A lysine projecting from one of the target's strands marks this site, next to a patch of isoleucines and leucines and an exposed strand edge. The target is an archaeal NusA-like transcription termination signal-binding factor, and the binder is a 64-residue miniprotein.

Target sequence: MTNVRIKLDTQTIQNLALFEKVTKASVKDCIEKDDEIIFIIDKKDFGKAIGRNGSNVKKMEQKLRKKVTLLKFDSNPEKFAENLLKPVPVKKASIENNDENQKILNIVIKSSQRAFPSKKVKKTKTLLKKYFPEIQEVIIRV

Starting binder: MEKKLDLEIDIENNIIRIRLNDKSAVLRFKKPLDHFDVVPTVIRAYRGGDLDLEYLVKFLKELR

Predicted structure:
């Protein structure tokens, strides 16, 4: 029971419009959470969105009074997963079809130096399923 | 004069439902909806400065 309805309300559109005004970068989506706002950025404009020494991110955080996270979109789900997991290195990423012709995205990360990045992994799975609904399951392991 | 926009994208049924204040519209698409086409289109309409239902619908019909 996963009828995905994506809502754009006035506040979300205002945030997106402000982002484009400040950065001149193409924005794909904005996800507002209690402690942060996530902007999904066209990969061709990602550097412009960040700005020199992160100046545009700092400006957006000041204007929105929330943490701002920029994520680089890629139409290849393996590449998008790599982008979402940075700076955590991805050892392997692959998509396989199971016997029911359902796509499974398998990701192996290198995370042995510090604690397992559970929050980043959860966020990565959520975003992958949002933008790649054809992927039935995302598996991220060490 | 504050406008309350509620735009819902039903990806499974290729429908965009729009509520702007007391007015509403439903747009049906023959092609699959891509979330990334809808958002820039709404931003362009918003930056045009005169956001009403007819204007927003005009921009969204470009996605057909």
């Amino acid at each position: 029971m996963t009828n995905v309805r994506i809502k754009l309300d006035t506040q979300t559109i205002q945030n997106l419009a402000l982002f484009e005004k400040v950065t001149k970068a193409s924005v794909k989506d904005c996800i507002e959470k209690d402690d942060e706002i996530i902007f999904i950025i066209d990969k061709k404009d990602f550097g412009k969105a960040i700005g020199r020494n992160g100046s545009n991110v700092k400006k957006m955080e000041q204007k929105l009074r929330k943490k701002v996270t920029l994520l680089k979109f890629d139409s290849n789900p393996e590449k998008f997963a790599e982008n979402l997991l940075k700076p955590v290195p991805v050892k392997k990423a692959s998509i396989e079809n199971n016997d029911e012709n359902q796509k499974i995205l398998n990701i192996v990360i290198k995370s042995s130096q510090r604690a397992f990045p559970s929050k980043k992994v959860k966020k990565t799975k959520t975003l992958l399923k949002k933008y790649f609904p054809e992927i039935q399951e995302v598996i991220i392991r060490v | 004069m504050e406008k309350k926009l509620d735009l819902e994208i039903d990806i499974e049924n290729n429908i965009i439902r729009i509520r702007l204040n007391d007015k509403s519209a439903v747009l049906r698409f023959k092609k699959p909806l891509d979330h990334f086409d809808v958002v820039p289109t709404v931003i362009r309409a918003y930056r045009g400065g005169d956001l009403d239902l007819e204007y927003l619908v005009k921009f969204l019909k470009e996605l057909r």

All the structures and binding effects described here come from computer prediction, not from laboratory tests.

At the start, the binder's first strand pairs with the target's strand around Ile6 and Leu8. Its first helix runs from the target's Lys28 to a target helix bearing Ile13, Leu16 and Ala17. Each variant is built on and compared with the reference, the best design so far. Substitutions always belong to the binder, and the residues they contact belong to the target.

Leu5His and Ile11Tyr replace a loop leucine that touches Ile13 and hydrogen-bonds to Thr10 through its backbone, and a strand isoleucine lying against Val4 and Ile6. One would expect this variant to bind about as tightly as the reference, which stays. His5 has no lasting contact, while Tyr11 keeps both neighbors and adds a backbone bond to Val4. Loss and gain may cancel.

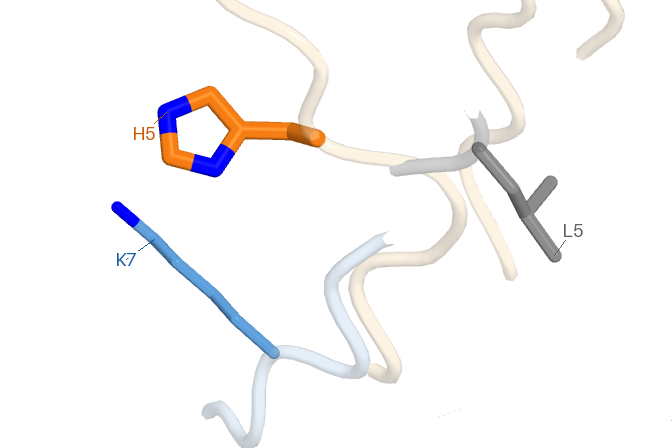
Leu5His near target Lys7, with the old binder overlaid on the new pose; in close-ups the old side chain is gray, the new one orange and target residues blue. Dashes in these pictures mark polar contacts in a single prediction; only those that persist from model to model count as bonds in the text.

Glu12Asp and Pro40Ala alter a strand residue that grazes Asn3 and a helix residue that grazes Val27. The variant probably binds better, by prediction, and becomes the reference. Neither new side chain makes much contact, but the strand pairing shifts, joining binder Leu7 to Thr10 and binder Ile9 to Leu8. Removing proline may steady the helix, though the two effects cannot be separated.

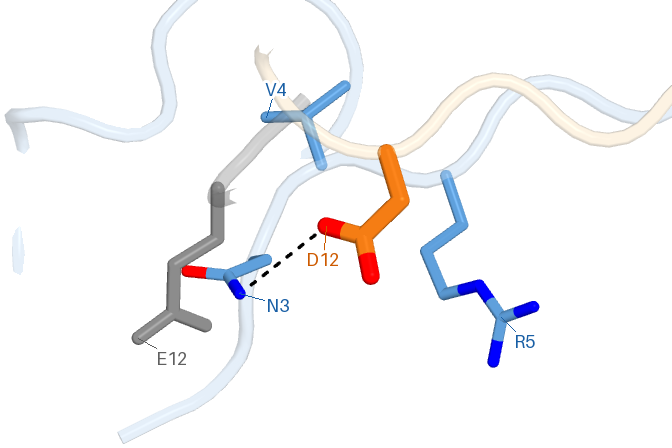
Glu12Asp with target Asn3, Val4 and Arg5, the old binder overlaid on the new pose.

Leu7Gln, Phe36Glu and Ile43Trp change a strand residue bonded to Thr10 and two helix residues, the phenylalanine resting on Lys28, Phe73 and Tyr131 and the isoleucine on Leu16. Following these substitutions, predicted binding is greatly reduced, and no reliable pose emerges. Added polarity or the bulk of tryptophan could be responsible.

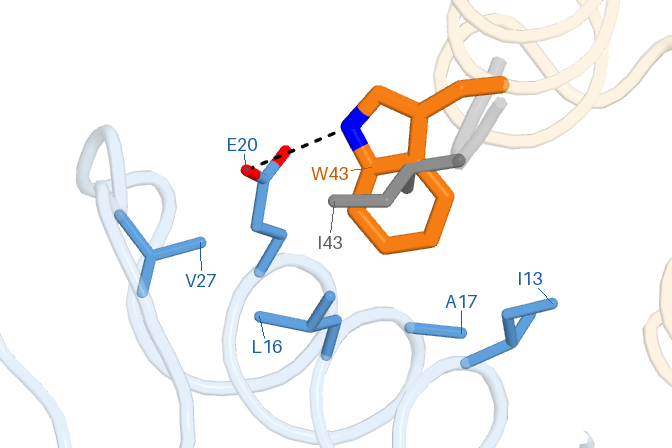
Ile43Trp with target Ile13, Leu16, Ala17, Glu20 and Val27.

Phe36Gln and Ile43His replace the same two helix residues. The modelled interface is far worse than the reference's, again without a dependable pose. Histidine may suit the nonpolar surface at Leu16 poorly, but the glutamine could also contribute.

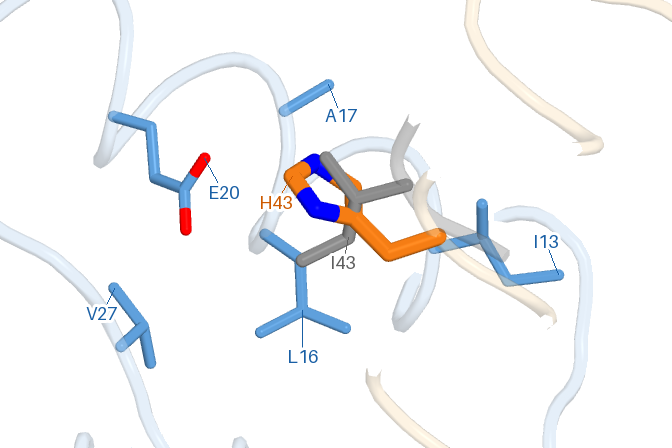
Ile43His with target Ile13, Leu16, Ala17, Glu20 and Val27.

Ile11Thr and Phe36Thr put small polar side chains in place of the isoleucine on Ile6 and the phenylalanine on Lys28, Phe73 and Tyr131. The pair is predicted to disfavor complex formation. The binder shifts, with Thr11 bonding to the backbone of Thr2 and Thr36 to Asp42. These bonds apparently do not repay the lost packing and strand pairing.

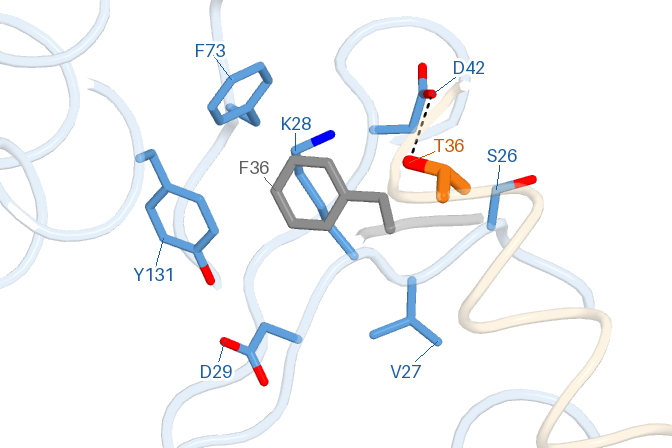
Phe36Thr with target Ser26, Val27, Lys28, Asp29, Asp42, Phe73 and Tyr131.

Val39Ala and Tyr46Phe trim two helix residues, one touching Leu8 and the other Ile13, Gln14 and Ala17. One would expect much weaker binding, and the model settles on no trustworthy pose. Alanine may leave a hollow in the interface, although the missing tyrosine hydroxyl might also matter.

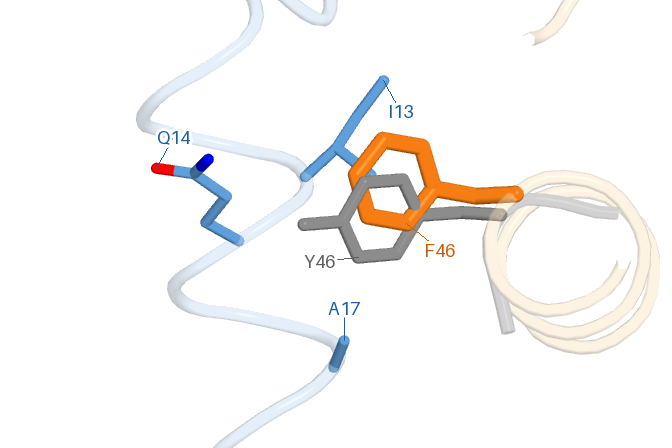
Tyr46Phe with target Ile13, Gln14 and Ala17.

His35Leu changes a single helix residue that leans on Ile6. The variant is predicted to bind better and becomes the reference. Leu35 reaches Ile6, Lys28 and Tyr131, and the pose shifts so that binder Leu5 pairs with Thr10 and binder Leu7 with Leu8. Leucine probably suits the isoleucine and the lysine's hydrocarbon stem better than a polar ring does.

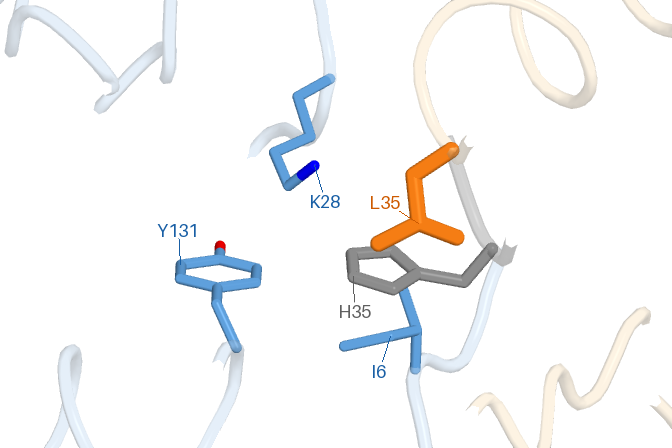
His35Leu with target Ile6, Lys28 and Tyr131.

Asp10Gln and Phe36Ala replace an aspartate that bonds to Asn3 and forms a salt bridge with Arg5, and a ring now touching Ser26, Val27, Lys28, Ile41, Asp42 and Phe73. Following these substitutions, computed binding is enhanced, and both are carried forward. Gln10 keeps the Asn3 bond, Ala36 only brushes the surface, and binder Ile11 gains a backbone bond to Asn3. A smaller residue may let the strand settle. In this background, at least, both ring and salt bridge are dispensable.

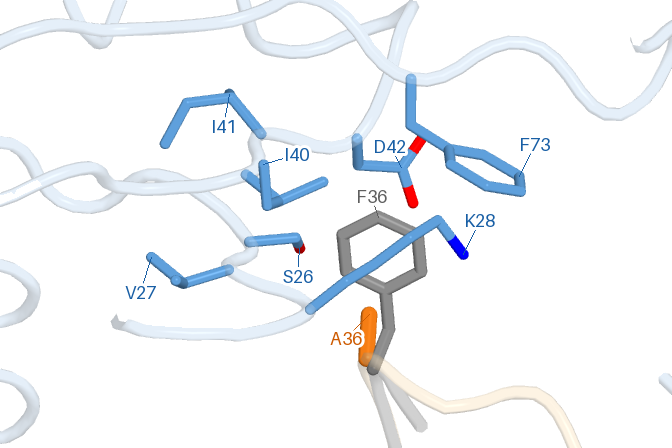
Phe36Ala with target Ser26, Val27, Lys28, Ile40, Ile41, Asp42 and Phe73.

Asp34Asn neutralizes a loop residue that forms a salt bridge with Lys28 but also lies near the like-charged Asp42. The predicted interface is far poorer than the reference's. Asn34 still hydrogen-bonds to Lys28, but the binder loses backbone bonds to Met1 and Asn3. Attraction to the lysine seems to outweigh any repulsion from Asp42.

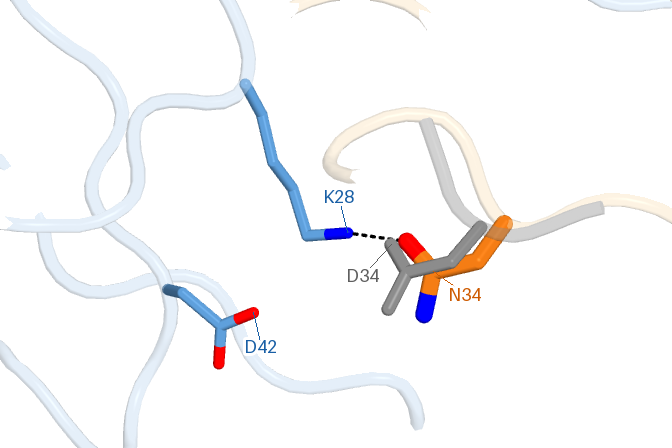
Asp34Asn with target Lys28 and Asp42.

Leu5Glu, Ile9Met and Leu35Ile alter the leucine on Thr10 and Ile13, the strand residue paired with Ile6, and the leucine touching Met1, Ile6, Lys28 and Tyr131. Together they strongly disfavor complex formation in the model. Glu5 adds a bond to Thr10 but loses Ile13, Met9 keeps its contacts, and Ile35 touches only Val4 and Lys28. Thinner nonpolar packing is a plausible cause.

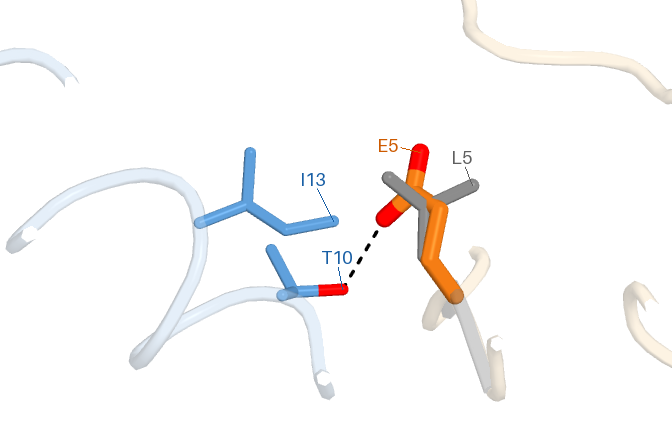
Leu5Glu with target Thr10 and Ile13.

Ile9Arg and Asp12Glu lengthen the strand residues lying on Ile6 and Asn3. One would expect this variant to bind more weakly than the reference. The strand slips out of register, pairing Arg9 with Val4 and moving Glu12 onto Thr2. A charged side chain probably fits poorly against Ile6.

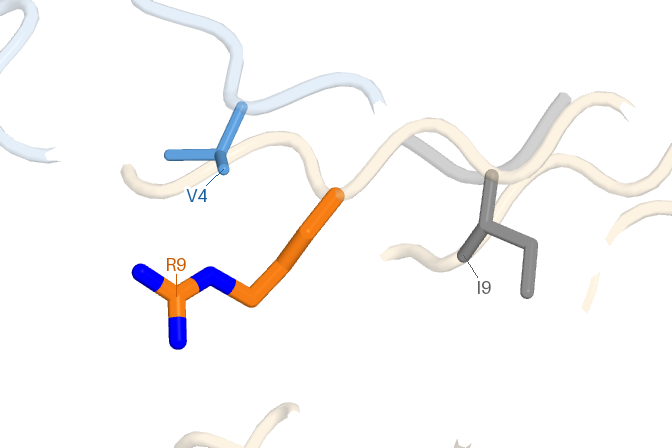
Ile9Arg with target Val4, the old binder overlaid on the new pose.

Leu5Ser shrinks the loop residue covering Thr10 and Ile13. The variant probably binds worse, according to the model. Ser5 keeps the backbone bonds to Thr10 but loses the packing, and binder Glu8 loses its salt bridge with Arg5. In this pose, the side chain appears to add something that the backbone cannot supply.

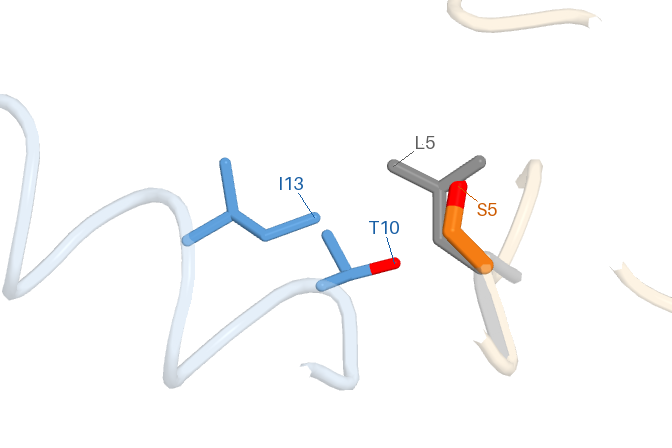
Leu5Ser with target Thr10 and Ile13.

Ile9Met, Asp12Gln and Arg47His change the residues on Ile6 and Asn3, plus a helix arginine that bonds to the backbone of Ala17 and forms a salt bridge with Glu20. Following these substitutions, predicted binding falls sharply. Met9 and Gln12 keep their contacts, whereas His47 merely skims Ala17. The lost arginine interactions are an obvious suspect, but binder Leu35 also leaves Met1 and Ile6, and methionine at 9 has now appeared in two much weaker predictions.

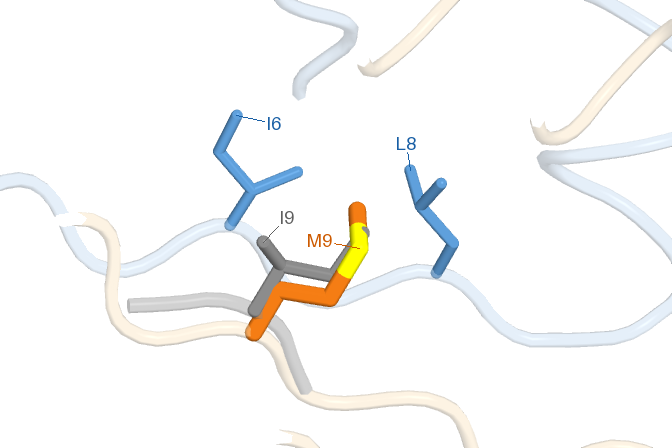
Ile9Met with target Ile6 and Leu8.

Leu7Phe and Val39Ala enlarge the strand residue paired with Leu8 and shrink the valine touching Leu16 and Lys28. The computed interface is far worse than the reference's. The binder shifts, Phe7 moves onto Asp9 and Ile13, and Ala39 only grazes Glu20. The ring may displace the strand, while alanine again seems too small for its place.

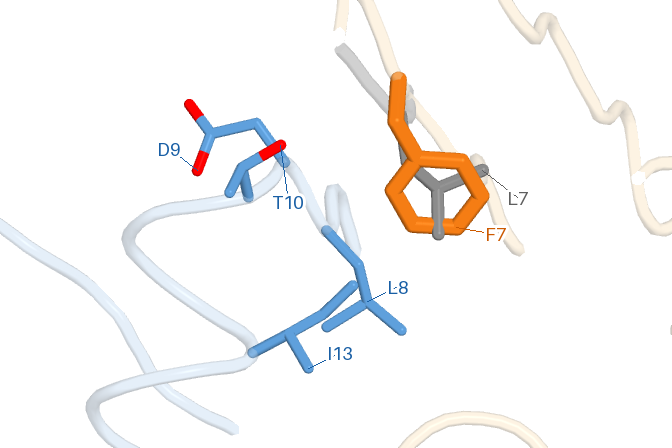
Leu7Phe with target Leu8, Asp9, Thr10 and Ile13, the old binder overlaid on the new pose.

Leu5Tyr, Ile11Leu and Ala36Ser change the residue on Thr10 and Ile13, the one paired with Asn3 and Val4, and the alanine close to Lys28 and Asp42. The combination is predicted to favor complex formation and becomes the reference. Tyr5 and Leu11 preserve the earlier contacts, while Ser36 packs against Lys28 and hydrogen-bonds to Asp42. That small hydroxyl may explain the gain, though it is not tested alone.

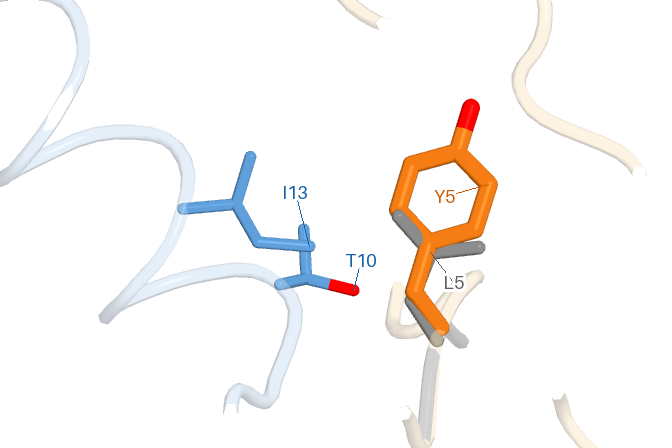
Leu5Tyr with target Thr10 and Ile13.

Leu7Val, Arg28Lys and Phe59Lys alter the strand residue on Leu8 and two binder positions with no lasting target contact. One would expect about equally tight binding, so the reference stands. Val7 still pairs with and packs against Leu8, and both new lysines stay clear of the target, which probably explains the tolerance.

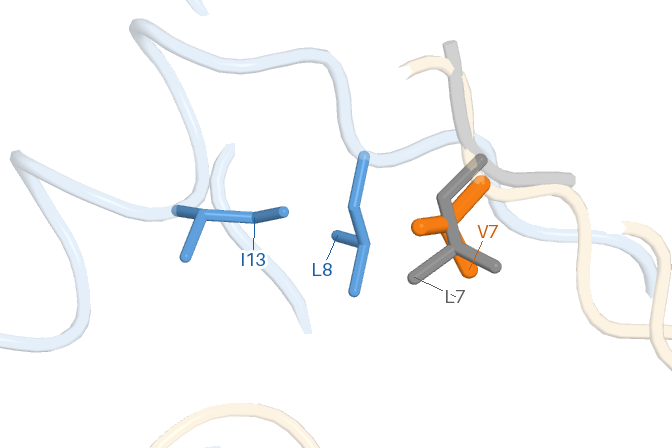
Leu7Val with target Leu8 and Ile13.

Leu7Val alone shortens that same side chain on Leu8. The variant is predicted to bind about equally and is not retained. Val7 keeps its contacts, and binder Val42 gains Leu8 as binder Tyr5 loses Ile13, suggesting an even trade.

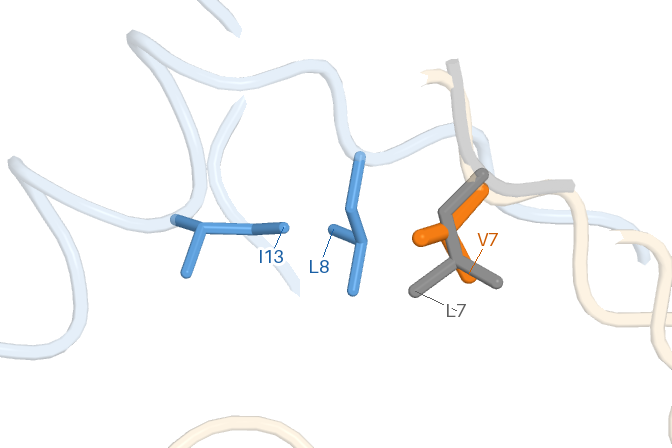
Leu7Val as a single substitution, with target Leu8 and Ile13.

Asp6Asn joins Leu7Val, neutralizing a strand residue that only brushes Lys7 and Leu8. Following these substitutions, modelled binding is essentially unaltered, and the reference stays. Asn6 lightly touches Leu8 and Asp9, and Val7 behaves as before, so the charge at binder position 6 seems to matter little.

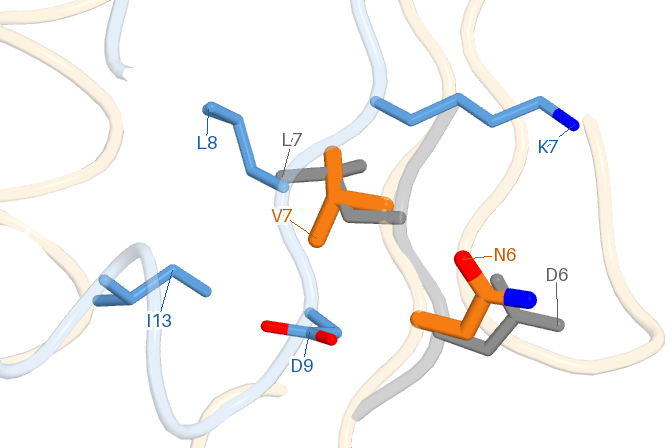
Leu7Val and Asp6Asn with target Lys7, Leu8, Asp9 and Ile13.

The best design overall is the reference established by Leu5Tyr, Ile11Leu and Ala36Ser. Relative to the start it carries Leu5Tyr, Asp10Gln, Ile11Leu, Glu12Asp, His35Leu, Phe36Ser and Pro40Ala. It is predicted to bind far better, with a confidently modelled interface.

Final binder: MEKKYDLEIQLDNNIIRIRLNDKSAVLRFKKPLDLSDVVATVIRAYRGGDLDLEYLVKFLKELR

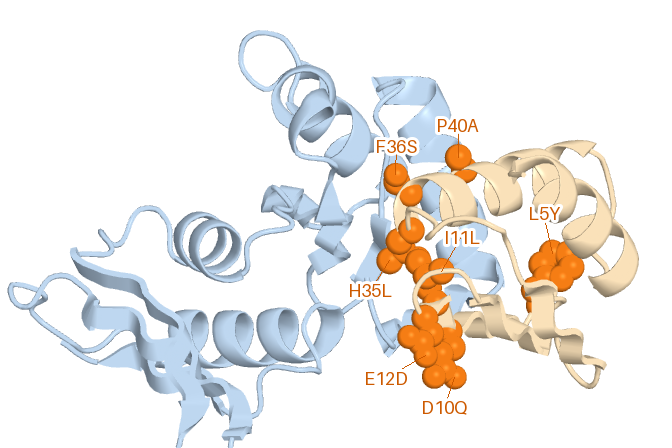
The whole final complex, with the target pale blue, the binder pale orange and side chains that differ from the start as orange spheres.

For this target, the predictions favor a binder strand held in register along the edge from target Met1 to Thr10. That strand does well with a large side chain such as tyrosine just before it at position 5, leucine or valine at 7, isoleucine at 9 and leucine at 11. Around target Lys28, they favor a negative charge at binder position 34, leucine at 35 and a small residue at 36, with serine able to reach target Asp42. Along the binder helix, Val39, Val42, Ile43 and Tyr46 cover the target's Ile13, Leu16 and Ala17, and Arg47 pairs with target Glu20.

The clearest things to avoid are neutralizing binder Asp34 and shrinking position 5 to serine. Tested only in combinations, and so less certainly to blame, are phenylalanine at 7, methionine or arginine at 9, isoleucine at 35, alanine at 39, tryptophan or histidine at 43 and histidine at 47.